# Reshaping an antibody against a head-tail adaptor protein

Our target is a head-tail adaptor protein: MARLKEKHLPHRVDIVRLLGEGGEGELWSDPDTERPAYVEQKSRLVVDRRSTSSTSGQEITSTMFVVLLPTDDVQPRSRVTVFKGTPRERTAEVIDSAWFDYNARTPNHVELYLA

We start from this antibody Fv: VH: QVQLQESGPGLVAPSQSLSITCTVSGFSLATSNINWVRQPPGKGLEWLGMIWFEGGTNYNSALKSRLSISKDNSKSQVFLKMNSLHTDDTARYYCARQTYLGMEYWGQGTTVTVSS VL: DIVLTQSPASLSASVGETVTITCRASGNIDDDLAWYQQKQGKSPQLLVYYASYLLDGVPSRFSGSGSGTQYSLKINSLQPDDFGSYYCQHEDPPSTFGGGTKLEIK

Computed backbone of the complex, before any changes:
């Protein structure tokens, strides 16, 4: 099964995943650090998939696009830190994610749209 | 919108050095990888090298001793220098921005003629 | 360094025909192969990445295939806009291009 190679993914990101919501509040992963990624600042209208957002279910503008190798689910509200250790460092919530698995039209990968 | 534009000397004598500037806009050079590619008249594409967003470089093995790629993020410029020119270095020189798909964005190229 | 041997070097075909261009690598490149189209007087344009995946906007009559050391680009039902030169590229540094295939109208 074809996958994007790390050379197409020159950046590194840290991810803290929302794992679930329950009676005791939210469950978060430990940080998943230095993950290969392609990061681009670009604006795109996306549906806000975050369950606790005041704009949930509405189209809002995403300002950051992230491409990852296939990984554990990165749910809306998960947090992604981009450009860590540089003046451009930013941590943002995932608005929406798209999985591209077992698809003859694209290599396996994940796209994230950040706030 | 993403744009790249090459600017070079046009005509250069053999044995001299070539300097070409790639000026970019619509994206951050500090977070993007840039390739250099040339094409001699009537011939195919030849990869010259690349500069990674953090400043590292890779070069065409056959040309490595004569090539240098550098950049100035604050000016949005990438520089190609080639020493000890031969008439065989006559070509159109391109810079191209790498995305996760490949060299998706190219400049128009600039023609350099190496002749006495 | 990986050497890409592209064939044929030139090809004449008519509108409506199907053509196939091949690219052979000197060693396994693990699908790390792109295809570019260059129309006369223009900059190259990326068509196919990772051996078989089309960029958005590339007509579905184009298809890339192959693995290991053997790759091909197929163009079904040629259109007038398809004539020009085609190049394969191994992207992993040091990167290399194939010698090119010039596709001309018959």
């Amino acid at each position: 099964m074809a996958r994007l190679k790390e050379k197409h993914l020159p950046h590194r990101v840290d991810i803290v995943r929302l794992l679930g919501e329950g009676g005791e509040g939210e469950l978060w992963s430990d940080p998943d650090t230095e993950r290969p990624a392609y990061v681009e600042q670009k604006s795109r209208l996306v549906v806000d998939r975050r369950s606790t957002s005041s704009t949930s279910g509405q189209e809002i503008t995403s300002t950051m696009f992230v491409v990852l190798l296939p990984t554990d689910d990165v749910q809306p509200r998960s947090r992604v830190t981009v450009f860590k250790g540089t003046p451009r460092e930013r941590t943002a919530e995932v608005i929406d994610s798209a999985w591209f698995d077992y698809n003859a039209r694209t290599p396996n990968h994940v796209e994230l749209y950040l706030a | 919108q993403v744009q790249l534009q090459e600017s070079g000397p046009g005509l250069v004598a053999p044995s001299q050095s070539l300097s070409i500037t790639c000026t970019v806009s619509g994206f951050s050079l500090a977070t993007s990888n840039i390739n250099w590619v040339r094409q001699p008249p009537g011939k195919g594409l030849e990869w010259l090298g690349m500069i990674w967003f953090e400043g590292g470089t890779n070069y065409n093995s056959a040309l490595k001793s004569r090539l240098s790629i550098s950049k100035d993020n604050s000016k949005s410029q990438v520089f190609l220098k080639m020493n000890s020119l031969h008439t065989d270095d006559t070509a159109r020189y391109y810079c191209a921005r790498q995305t996760y798909l490949g060299m998706e964005y190219w400049g128009q190229g600039t023609t350099v003629t190496v002749s006495s | 360094d990986i050497v890409l041997t592209q064939s044929p070097a030139s090809l004449s075909a008519s509108v409506g025909e199907t053509v196939t261009i091949t690219c052979r690598a000197s060693g396994n490149i693990d699908d790390d192969l792109a295809w570019y189209q260059q129309k006369q007087g223009k900059s190259p344009q990326l068509l196919v990445y990772y051996a078989s995946y089309l960029l958005d906007g590339v007509p579905s009559r184009f298809s890339g295939s192959g693995s290991g050391t053997q790759y091909s680009l197929k163009i079904n039902s040629l259109q007038p806009d398809d004539f020009g030169s085609y190049y394969c590229q191994h992207e992993d540094p040091p990167s290399t291009f194939g010698g090119g295939t010039k596709l001309e109208i018959k």

The site joins the target's N-terminal stretch, including K5, K7 and H8, to a strand surface around Y38 and V67 and a loop from Y102 to P107. Antibody residues are labelled heavy or light, and numbering is sequential along each chain. Every structure and binding effect here is calculated, not measured.

## Heavy S28R/Y100G

Heavy S28 grazes target R88. Heavy Y100 rests against target H8, Y38, F65 and V67, and its backbone hydrogen-bonds to H8. The mutant is predicted to bind far worse. No reliable pose emerges, plausibly because glycine leaves the ring's space empty.

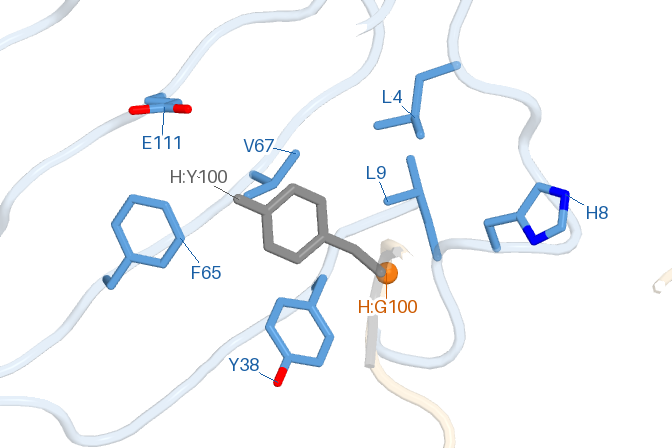
Heavy Y100G, old side chain gray and new orange, with target H8, Y38, F65 and V67 in blue. Each close-up shows one of several predicted models, with close polar atoms joined by dashes; a bond that most other predictions lack is treated as absent in the text.

## Heavy N33S/Y100L

The same tyrosine becomes leucine, alongside a mutation at heavy N33, which brushes target P10. This pair is predicted to destabilize the complex severely. The pose is uncertain, but hydrophobicity alone may not replace a flat ring.

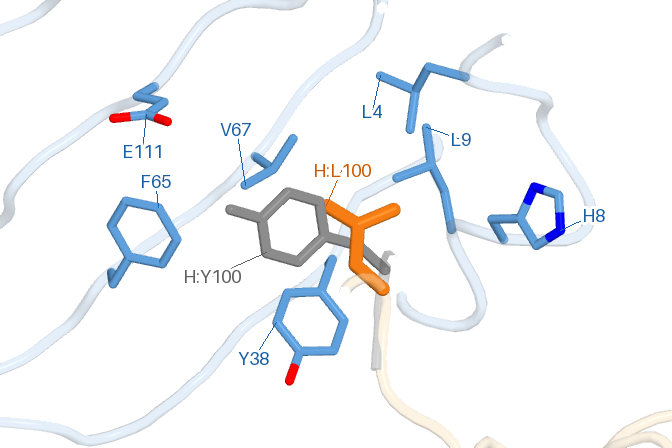
Heavy Y100L beside target H8, Y38, F65 and V67.

## Heavy W52Q/T99Y/L101T

Heavy W52 leans on target P10, heavy T99 meets target Y38, and heavy L101 skims target H8. Predicted binding is about unchanged, so we keep the starting design. Heavy Y99 retains target Y38 and hydrogen-bonds to E40, while the other two positions lose touch. Gains and losses may cancel.

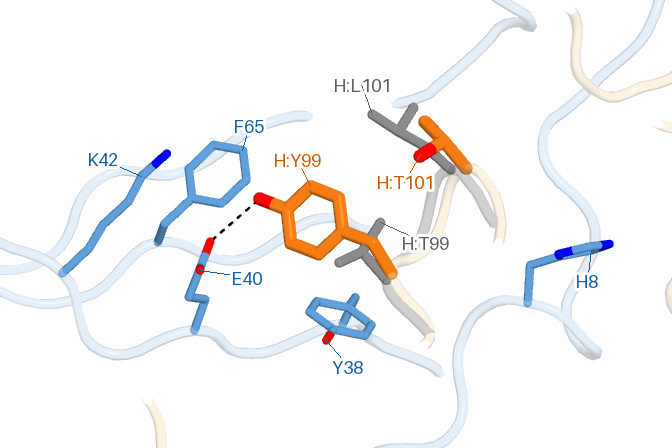
Heavy T99Y/L101T with target H8, Y38 and E40.

## Heavy F53R and light Y50L/L54R

Heavy F53 covers target P10 and H11. Light Y50 lies against target A2 through K5, H8 and P107, and light L54 just reaches target R105. Predicted binding is much worse, with no dependable pose. Losing two aromatic contacts is a likely cause.

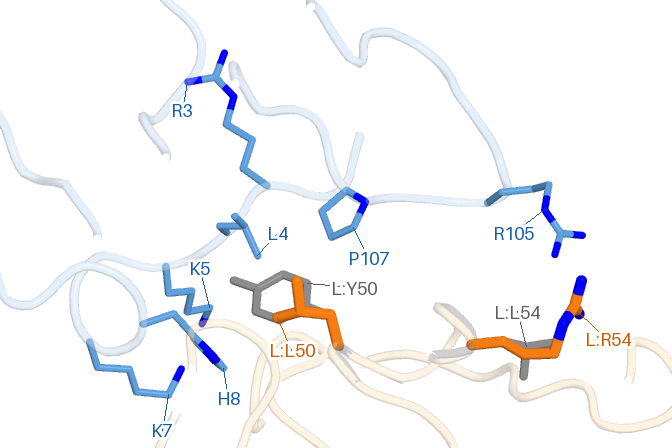
Light Y50L/L54R, laid onto the earlier pose, near target K5, H8, R105 and P107.

## Heavy Y100D and light Y50R/Y53L

Here we replace both tyrosines we have met, plus light Y53, which contacts target A2 and A104 through P107. The mutations are predicted to destabilize the complex greatly. Without a trustworthy pose, we can only suspect that too much ring packing disappears.

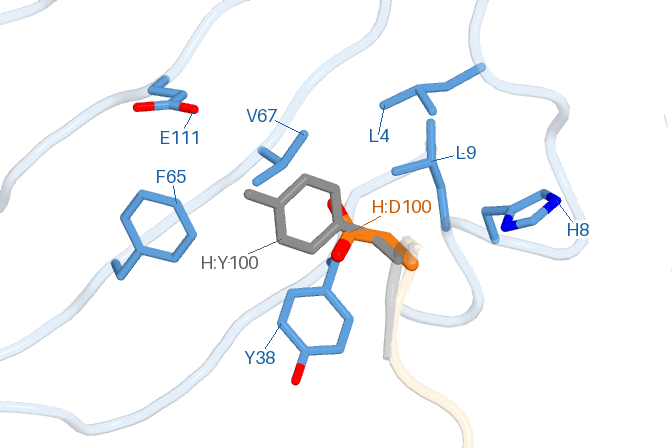
Heavy Y100D, overlaid on the earlier pose, with target Y38, F65 and V67.

## Heavy A30P/F53E

Heavy A30 lightly contacts target R88, and heavy F53 sits on target P10 and H11. This mutant is predicted to bind far worse, and its placement is unresolved. A carboxylate probably suits the target's proline poorly, though the new heavy proline could also distort its loop.

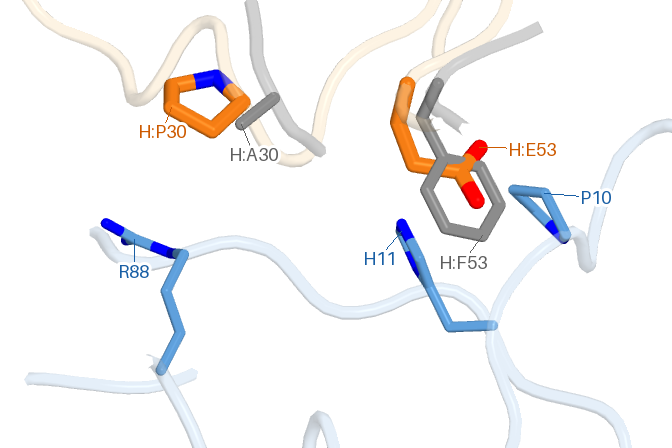
Heavy A30P/F53E with target P10, H11 and R88.

## Heavy S28D/Y100I

We return to heavy S28, beside target R88, and heavy Y100, on the patch around target Y38. The prediction is a large destabilization, again without a settled pose. Like leucine, isoleucine may lack the breadth for this surface.

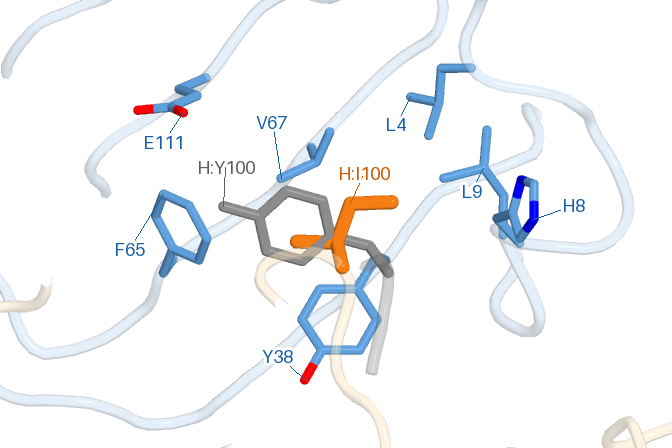
Heavy Y100I facing target H8, Y38, F65 and V67.

## Heavy A30G/T31W

Heavy A30 grazes target R88; heavy T31 touches target F83 and bonds through its backbone to target H11. The mutant is predicted to bind better and becomes the current lead. Heavy W31 keeps those contacts and adds packing and hydrogen bonds with target H11 and V39. Its larger ring probably helps, although heavy G30, with no lasting contact, may contribute indirectly.

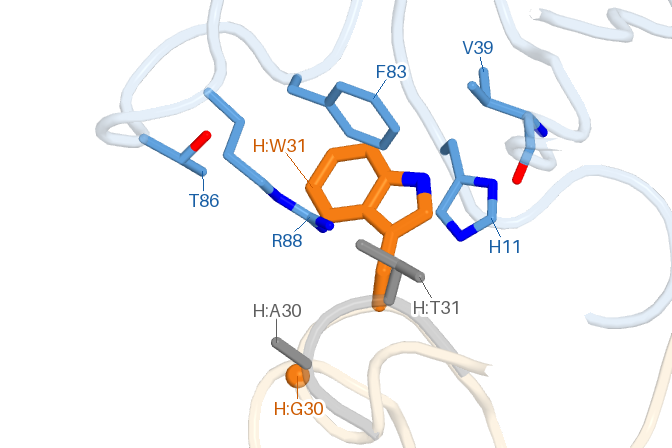
Heavy A30G/T31W near target H11, V39 and F83.

## Light Y53F/E91W

In the current lead, light Y53 only brushes target Y102, and light E91 skims target K7 and H8. The pair is predicted to stabilize the complex, and we carry it forward. Light F53 nestles against target A2 and the Y102 to P107 loop, while light L54 gains a backbone hydrogen bond with target A104. Light W91 finds no steady partner, so a closer fit to that loop seems the likelier explanation.

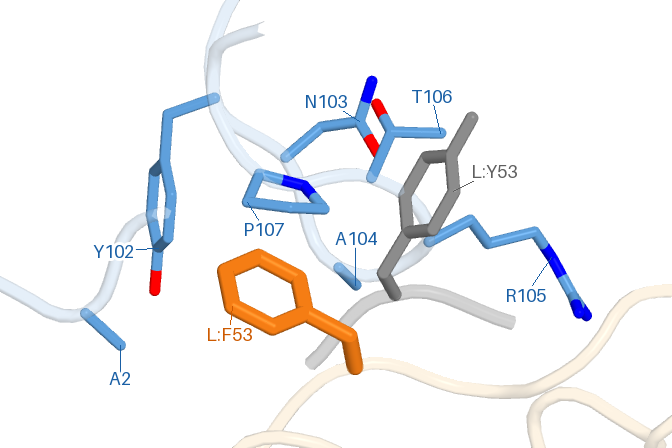
Light Y53F with target A2 and Y102 through P107.

## Light Y49F/Y50D

Light Y49 touches target P107 and hydrogen-bonds to the R105 backbone. Light Y50 contacts target R3, L4, H8 and P107. Predicted stability hardly moves, and the current lead stays. Light D50 preserves a hydrogen bond to target H8, light F49 meets target Y102, and heavy Y100 picks up target H8 and H109, perhaps offsetting the lost packing.

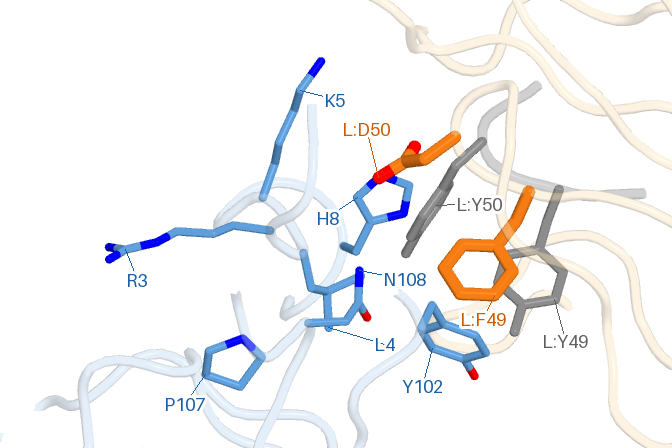
Light Y49F/Y50D among target L4, H8, Y102 and P107.

## Heavy W31M and light D30I

Heavy W31 engages target H11, V39 and F83, while light D30 forms a salt bridge with target K5. The mutant is predicted to bind much worse. Both backbone hydrogen bonds survive, but methionine gives up target V39 and the other bond to H11, and isoleucine cannot pair with lysine's charge. Either loss could matter.

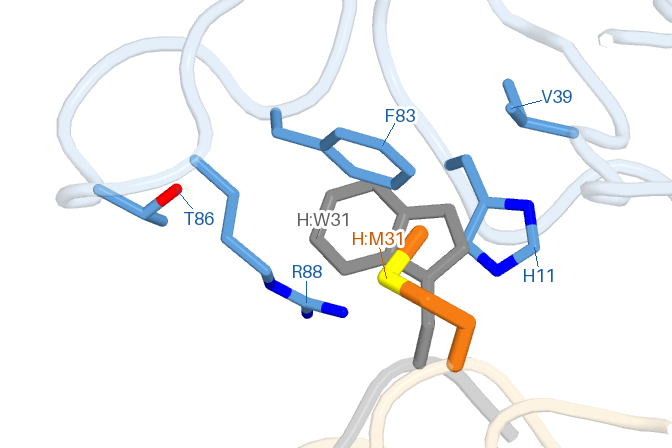
Heavy W31M beside target H11, V39 and F83.

## Heavy Y100W

Heavy Y100 now rests on target Y38 and V67. This single mutation is predicted to stabilize the complex greatly and joins the current lead. Tryptophan keeps both contacts and reaches target L4 and H109, even as heavy W31 loses some contacts. A broad ring apparently fills this patch, consistent with the poor predictions for mutants carrying glycine, leucine, aspartate or isoleucine here.

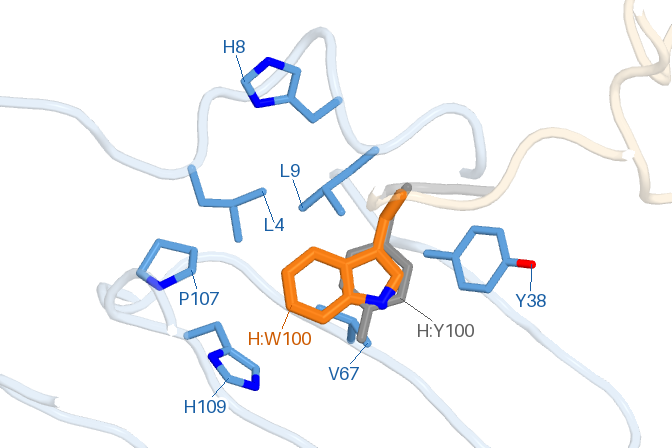
Heavy Y100W with target L4, Y38, V67 and H109.

## Heavy S28Q and light Y50R

Heavy S28 just reaches target Q41, and light Y50 lies on target L4, H8 and P107. Predicted binding is worse, so neither mutation stays. Heavy Q28 hydrogen-bonds to target Q41 and R88, but light R50 abandons target L4 and P107 and approaches K5. Lost packing and repulsion between positive charges may outweigh the new bonds.

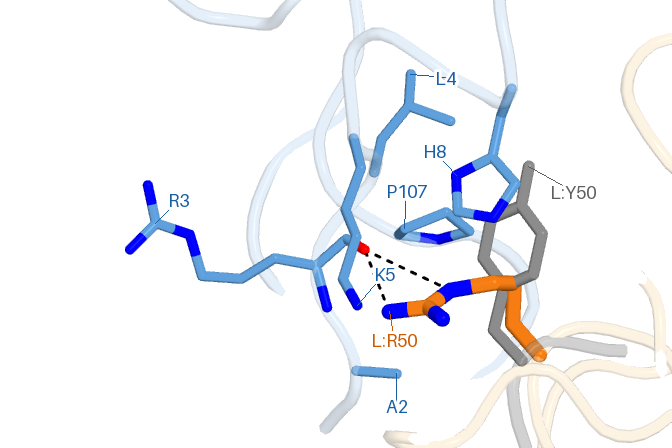
Light Y50R near target A2, R3, K5 and H8.

## Heavy W52F and light Y50A

Heavy W52 has only a glancing contact with target P10; light Y50 still covers target L4, H8 and P107. These mutations are predicted to destabilize the complex, and we leave them behind. Heavy F52 makes no lasting contact, and light A50 merely grazes target A2. Unlike aspartate, alanine offers target H8 no side-chain hydrogen bond, which may explain the difference.

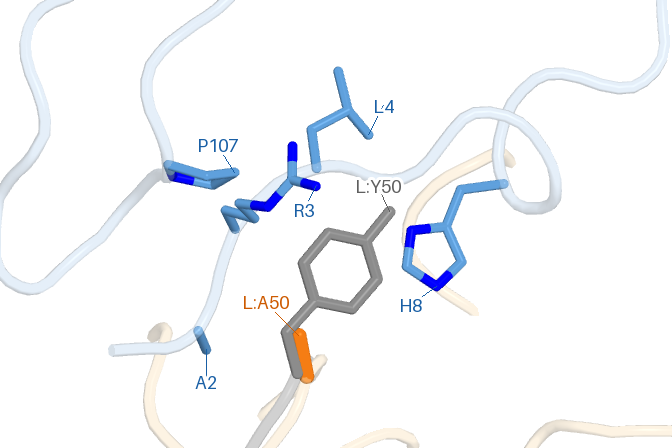
Light Y50A with target A2, L4, H8 and P107.

## Heavy E54D/M103L and light P93Y

None of these residues consistently touches the target. The mutant is predicted to bind better and becomes the current lead. The replacements make no steady contacts either, so direct interactions do not explain the gain. Elsewhere, heavy W31 regains packing with target H11 and V39, and heavy W52 with target P10.

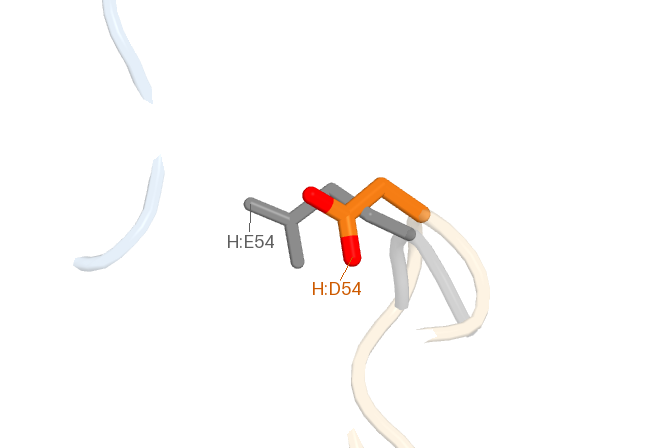
Heavy E54D, with no target residue close enough to draw.

## The resulting design and what the target wants

Our best design carries heavy A30G/T31W/E54D/Y100W/M103L and light Y53F/E91W/P93Y, and is predicted to bind far better than the start.

Here is its sequence: VH: QVQLQESGPGLVAPSQSLSITCTVSGFSLGWSNINWVRQPPGKGLEWLGMIWFDGGTNYNSALKSRLSISKDNSKSQVFLKMNSLHTDDTARYYCARQTWLGLEYWGQGTTVTVSS VL: DIVLTQSPASLSASVGETVTITCRASGNIDDDLAWYQQKQGKSPQLLVYYASFLLDGVPSRFSGSGSGTQYSLKINSLQPDDFGSYYCQHWDYPSTFGGGTKLEIK

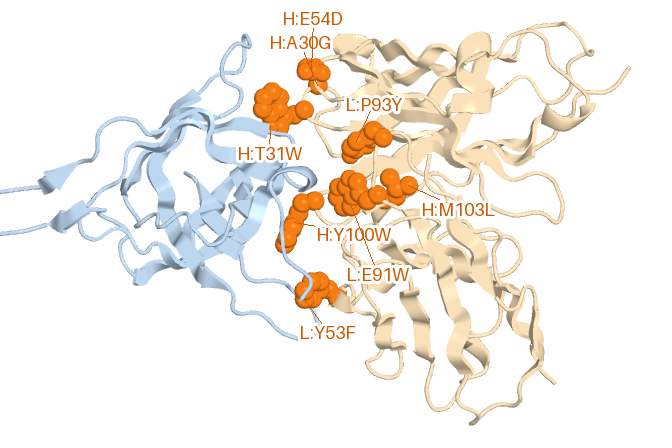
The final complex, target pale blue and antibody pale orange, with mutated side chains as orange spheres.

So what do the predictions favor? Most clearly, they favor tryptophan at heavy 100, against target L4, Y38, V67 and H109, the only mutation tested alone. Around it they favor more aromatics: heavy W31 on target H11, V39 and F83, heavy F53 on target P10 and H11, and light F53 along the target's Y102 to P107 loop.

Complementary charges complete the modelled interface. Light D30, D32 and D92 face target K5 and K7, and heavy R97 pairs with target E40. Light 50 appears to need a partner for target H8, either tyrosine or, alongside light Y49F, aspartate.

With the caution that these mutations come in combinations, the predictions disfavor nonaromatic residues at heavy 53 and 100, arginine or alanine at light 50, and giving up heavy W31 together with light D30.